Client: My binder covers a patch of bacterial D-aminoacyl-tRNA deacylase made up of a strand near the C-terminus and the surrounding loops.

The target sequence is: MIALIQRVASSSVSINNVIKSQTSSLGLLIFLCITKNDSEKDVNILYNKISNFRIFADNQKKMNLSIKDVNGSIMIVSQFTLCGNTDNGRRPSFERAADPTVAKKLYNFFINMFKTNNFIVESGEFGEDMDISLINTGPSTFYFETNEHDK

The starting 93-residue minibinder is: HLIMVFRGGLQLDIDLRRRDGADDRATPAGAARAQALTMRIIMRVASTARKVLARDPNPTEAEMARAVQRELDSFEREEPGYVADLRVTREPN

Backbone model:
């Protein structure tokens, strides 16, 4: 399971030029890709990593605070291109990506994990072509990947 | 500043910056270029890290750093205006 995370001042998701969801406060934008053999265990691993990761500045401008410490908002979108393999040529391969039915189930489980833990959560629409706008609060990009051997 | 986390608590800290010290985010076009370059690095480094982990599920920090550094050296040849500094660490459980 792959998460690409950007620290943002704001984010929005639009479908067909209509804003579907948005955040207007300091938080995270999470791009999620579900790989083959992922399970709820991978969701738990990513949830614990993301919720505890100290990437927000404190009063002394040191990165000591988590998303929970700042009461930040979370935007979650599906991004299957994160599962892309570019090893053998100019055309990416996506055979690592899970079946869409399994992927949607785990995507929703991931969103609900944050919601049931009292995070402020917004989401895109799974499998839709989305236009994503964000204001990144510095070049803070984080990549998390789980592995089936770590399960 | 890019942080990539893999199995066993392996953490790759990659600092991509312009060689001349300019800030790409000062303009919308520069910000878009920096994001595109960052995505290219993520995909290449993730692929390299997966290959290392497939061969040895518990590599040393030095083994991972060597493999990833070769990838970053190749990137710097393709993008000579940029420097990618690497640090590999392992988080305790």
């Amino acid at each position: 399971m792959i998460a690409l995370i950007q620290r943002v001042a704001s984010s929005s998701v639009s479908i067909n030029n209509v804003i579907k969801s948005q955040t207007s406060s300091l938080g995270l934008l999470i791009f999620l890709c579900i790989t083959k053999n992922d399970s709820e265990k991978d969701v738990n691993i990513l949830y614990n990593k993301i919720s505890n990761f100290r990437i927000f500045a404190d009063n002394q401008k040191k990165m000591n605070l988590s998303i929970k410490d700042v009461n930040g908002s979370i935007m979650i979108v599906s991004q299957f291109t994160l599962c892309g393999n570019t090893d053998n040529g100019r055309r990416p391969s996506f055979e690592r990506a899970a079946d869409p039915t399994v992927a949607k189930k785990l995507y929703n489980f991931f969103i609900n994990m944050f919601k049931t833990n009292n995070f402020i959560v917004e989401s895109g629409e799974f499998g839709e072509d989305m236009d994503i706008s964000l204001i990144n609060t510095g070049p803070s990009t984080f990549y998390f990947e789980t592995n089936e051997h770590d399960k | 500043h890019l942080i990539m986390v893999f199995r066993g608590g392996l953490q790759l800290d990659i600092d991509l910056r312009r060689r001349d010290g300019a800030d790409d985010r000062a303009t919308p076009a520069g910000a878009a270029r920096a994001q595109a370059l960052t995505m290219r690095i993520i995909m290449r480094v993730a692929s390299t890290a997966r290959k290392v982990l497939a061969r040895d599920p518990n590599p040393t920090e030095a083994e991972m750093a060597r493999a990833v550094q070769r990838e970053l050296d190749s990137f710097e040849r393709e993008e000579p205006g940029y420097v990618a500094d690497l640090r590999v660490t392992r988080e305790p459980n």

How do they fit together?

Consultant: The binder's first strand pairs with the target's P139 to Y143, while its first helix lies over target L4, Y143 and the loop around D87. All structures, and all gains, losses and ties in binding, are computed estimates rather than measurements. Each mutant is compared with the reference, the best design so far.

Client: Is A34→M a neutral change as far as binding goes?

Consultant: Yes, it is predicted to be neutral. Neither alanine nor the longer methionine keeps in contact with the target from this spot in the binder's first helix.

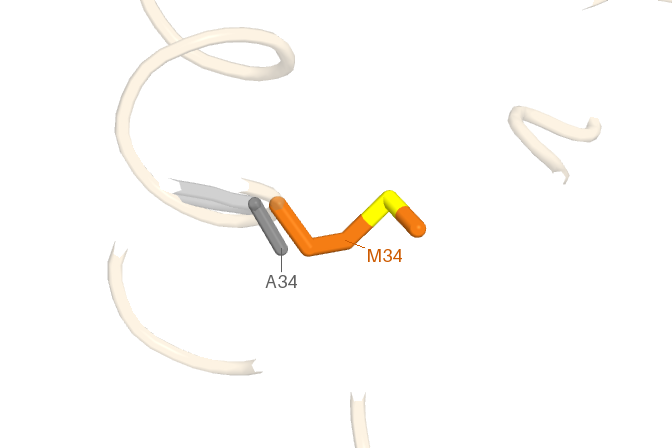
A34→M, with no target residue near enough to draw; close-ups show the old side chain in gray, the new in orange and target residues in blue. These views use one predicted model apiece and draw its polar contacts as dashes; some don't hold up in repeat predictions, and the text doesn't count them.

Client: What does D15→H do to the strength of the complex?

Consultant: Nothing notable, by prediction. It removes a negative charge from the binder's second strand, but neither residue engages the target.

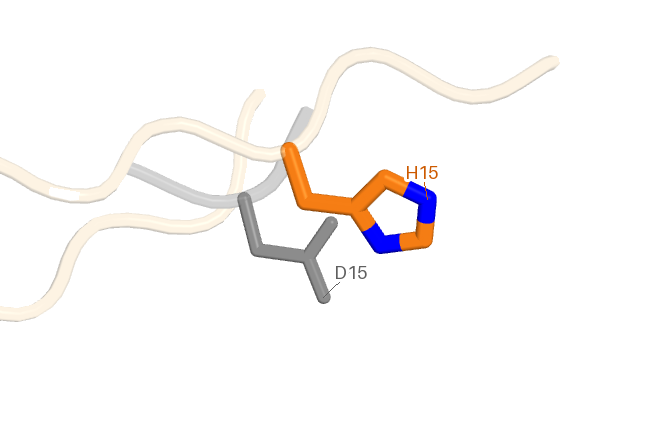
D15→H, with no target residue close enough to show.

Client: Does R25→I make the binder stick better?

Consultant: No, predicted binding stays roughly where it was. The binder's loop arginine rests on target P139, which isoleucine only grazes. Elsewhere, binder R50 gains a hydrogen bond to target Y143 and binder K51 packs against target D87, with no net benefit.

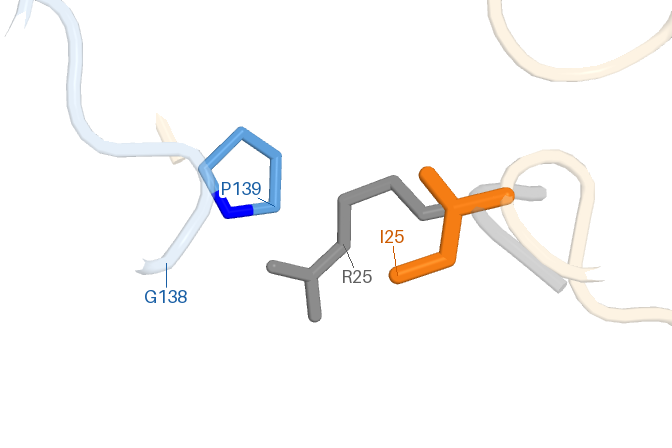
R25→I beside target G138 and P139.

Client: Suppose R50→Q and E91→W were present. Would this become a poorer binder?

Consultant: Yes, a poorer one in the prediction. R50, in the first helix, forms a salt bridge with target E145 and packs against it and target R96, despite the latter's like charge. E91, in a loop, has no stable contact here. The mutant cannot be placed reliably, so its contacts are unknown. Losing the bridge is a plausible cause, but either change could be responsible.

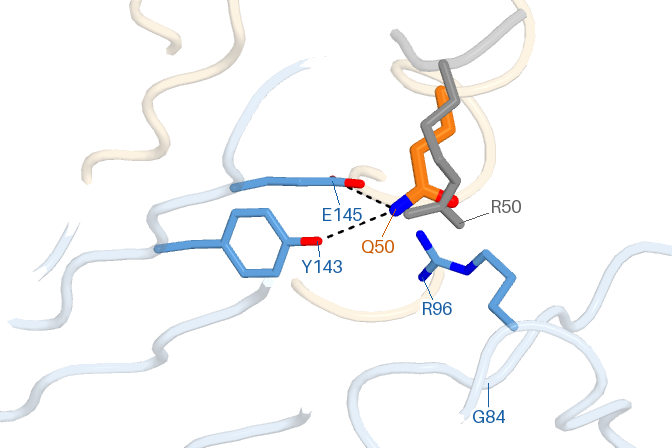
R50→Q with target G84, R96, Y143 and E145.

Client: Explain briefly how E78→A with G81→D affects binding.

Consultant: The pair leaves predicted binding as is. Binder position 78, in the second helix, and 81, in a loop, stay clear of the target before and after.

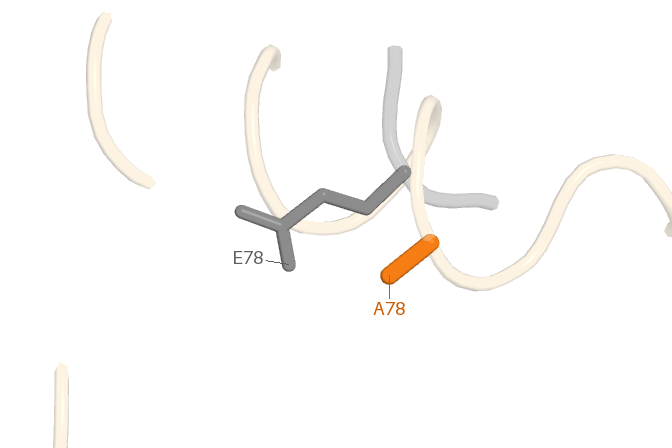
E78→A, with no target residue in drawing range.

Client: Is A34→M together with G81→D neutral?

Consultant: Yes, the computed effect is neutral. Again, neither position holds a contact with the target.

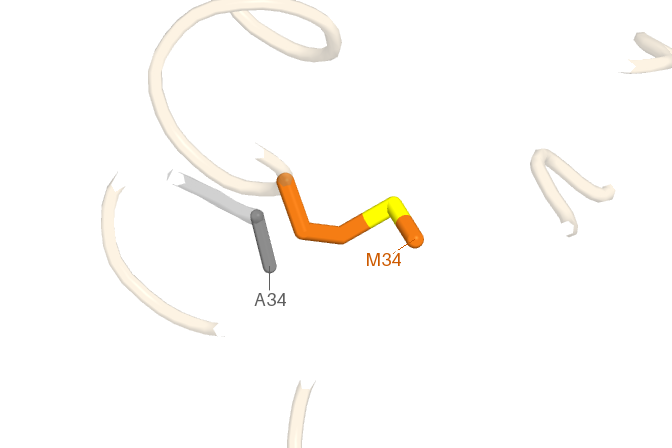
A34→M, with no target residue nearby to display.

Client: What do V5→R and M43→Q do to the strength of the complex?

Consultant: Nothing notable is expected. In the binder's first strand, arginine keeps valine's backbone hydrogen bond to target Y143 and its packing on F144. In the helix, glutamine trades methionine's packing on target G84 for a hydrogen bond to the T81 backbone. Binder S47 and K51 add contacts with target N85 and D87, respectively, yet the exchange seems even.

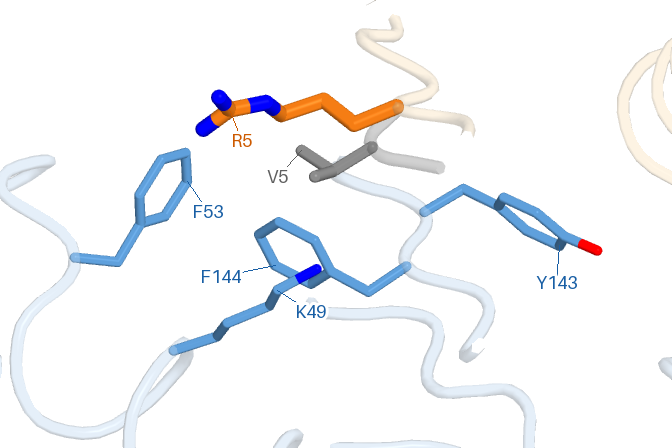
V5→R among target K49, F53, Y143 and F144.

Client: Would V5→T with S47→D make it stick better?

Consultant: No, modelled binding hardly moves. Threonine keeps the backbone bond to target Y143 but loses F144. In the helix, serine's hydrogen bond to target D87 gives way to an aspartate that bonds to T86 and packs on N85, but sits near D87's like charge. New contacts from binder F6 and R7 to target E148 may help offset the costs.

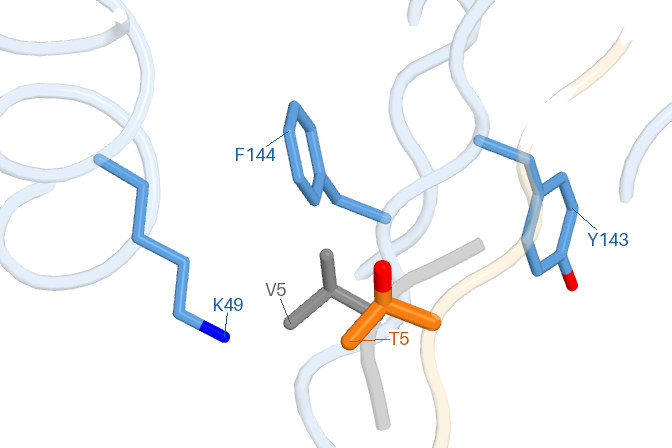
V5→T near target K49, Y143 and F144.

Client: Suppose R7→L were present. Would binding be poorer?

Consultant: No, it is predicted to be far better, and this mutant becomes the reference. Arginine, in the first strand, packs on target N147, whereas leucine lies against E145. The strand pairing shifts too: binder H1 and I3 lose their backbone bonds to target T141, binder L2 pairs with P139, and H1 gains packing on S140 and a different hydrogen bond to T141. I infer that leucine favors a better-fitting strand register, so the gain may extend well beyond its own contact.

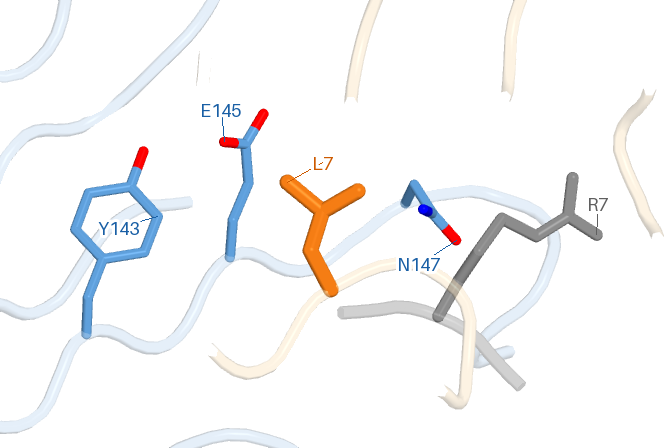
R7→L with target Y143, E145 and N147, the old binder superimposed on the new pose.

Client: How does D15→H affect binding on this reference?

Consultant: It leaves predicted binding as is. Position 15 still makes no lasting contact. Binder R25 gains a hydrogen bond to the target's G138 backbone, while binder H1 slips off target S140.

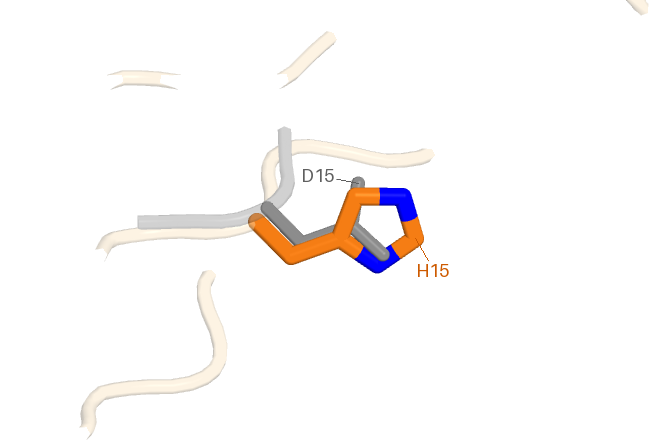
D15→H, with no target residue near enough to appear.

Client: Is V5→F with I42→L neutral?

Consultant: No, it is predicted to be detrimental. Phenylalanine packs on target Y143, as valine now does. In the helix, I42 touches target L4, T141 and Y143; leucine loses T141, as does binder T38, although binder R50 gains a hydrogen bond to Y143. Isoleucine's branching may fit this spot better, but the bulky phenylalanine could also be at fault.

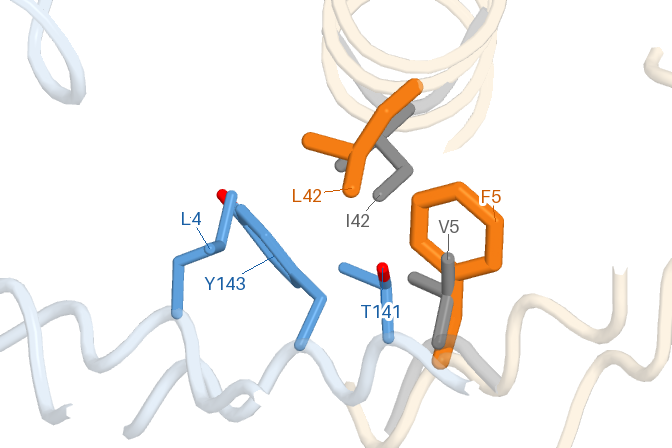
I42→L and V5→F with target L4, T141 and Y143.

Client: What does S47→N do to the strength of the complex?

Consultant: Nothing notable in the prediction. Asparagine preserves serine's hydrogen bond to target D87, so either small polar residue seems to serve.

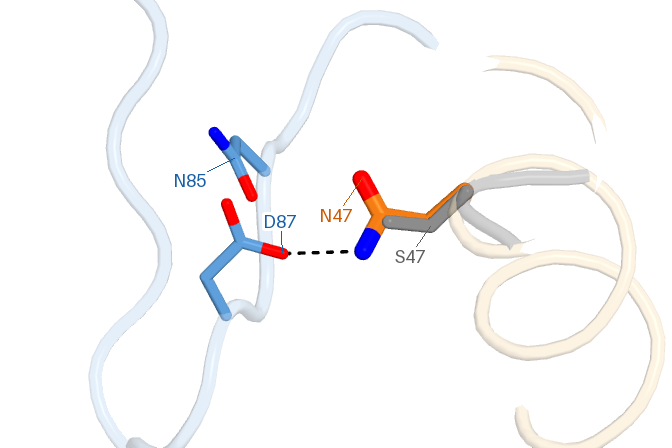
S47→N beside target N85 and D87.

Client: Does F6→W make the binder stick better?

Consultant: No, expected binding stays about level. Both residues pair through the backbone with target Y143 and E145 and pack on F144. The larger ring touches target K49 instead of F53, while binder M4 picks up F53 and F144, perhaps compensating.

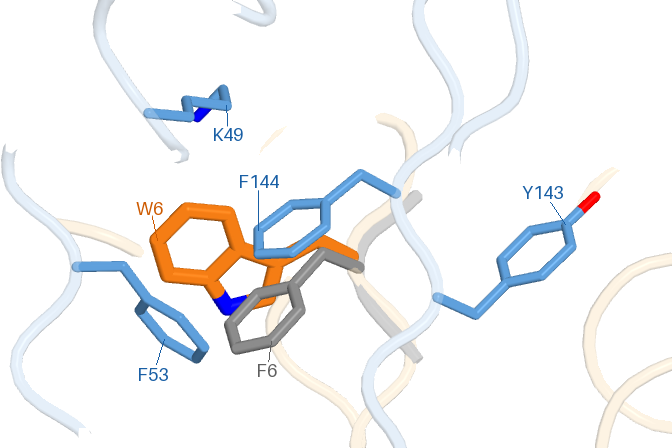
F6→W among target K49, F53, Y143 and F144.

Client: Suppose R25→L were present. Would this be a poorer binder?

Consultant: No, it is modelled as about as good as before. Leucine rests on target P139 as arginine does. Together with the isoleucine result, this suggests that the charge is dispensable.

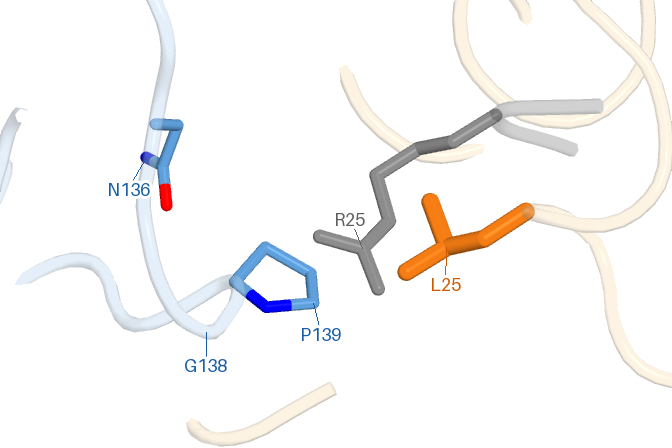
R25→L near target N136, G138 and P139.

Client: Explain briefly how L2→A with R50→L affects binding.

Consultant: It erodes predicted binding severely. Alanine keeps the first strand's backbone bonds to target P139 and T141. Leucine at 50 still touches target E145, but loses the salt bridge and the packing on R96. Both mutants lacking R50 fare worse, which points to that bridge, though each carries a second change and the smaller alanine may matter here.

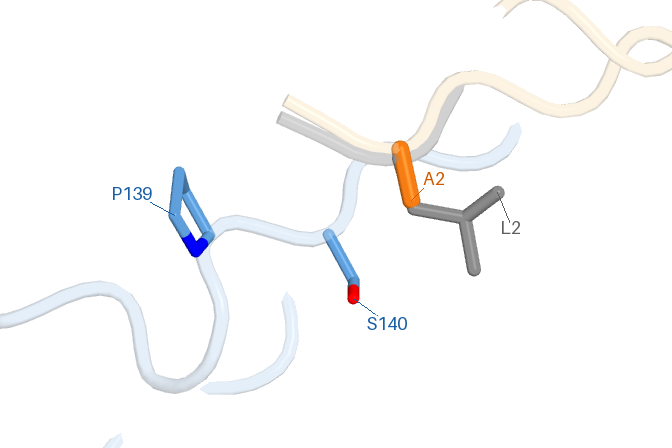
L2→A beside target P139 and S140.

Client: Is L12→M with R44→N neutral?

Consultant: No, it is predicted to be beneficial, and this mutant becomes the reference. Position 12, in the second strand, stays off the target with either residue. In the first helix, R44 has no persistent contact, whereas asparagine hydrogen-bonds to target T86. That bond is the likelier explanation, though neither change is tested alone.

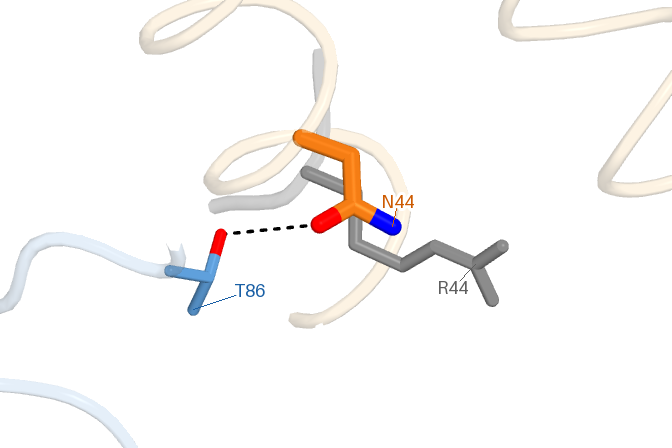
R44→N beside target T86.

Client: Which design is best overall?

Consultant: The one carrying R7→L, L12→M and R44→N. It is predicted to bind far better than the start, with a confidently modelled interface.

Its sequence is: HLIMVFLGGLQMDIDLRRRDGADDRATPAGAARAQALTMRIIMNVASTARKVLARDPNPTEAEMARAVQRELDSFEREEPGYVADLRVTREPN

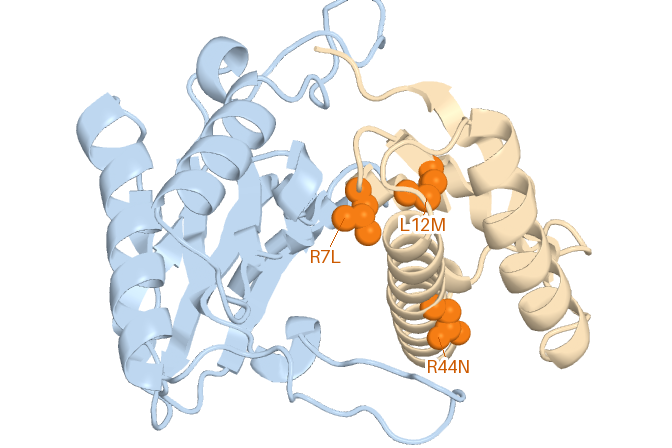
The final complex, with the target in pale blue, the binder in pale orange and side chains that differ from the start as orange spheres.

Client: What does this target want from a binder?

Consultant: The predictions favor a strand whose positions 2, 4 and 6 pair through the backbone with target P139, T141, Y143 and E145. They favor leucine at binder position 7 and an aromatic ring at 6, against target F144. From the helix, nonpolar M39, I42 and A46 cover target L4, T141 and Y143, while a short polar residue at 44 reaches target T86. Around these, binder R50, K51 and E91 form salt bridges with target E145, D87 and K49, respectively.

The substitutions at binder positions 15, 25, 34, 78 and 81 offer no predicted gain. The predictions argue against replacing R50 with an uncharged residue, or combining phenylalanine at 5 with leucine at 42, though both cautions rest on paired changes.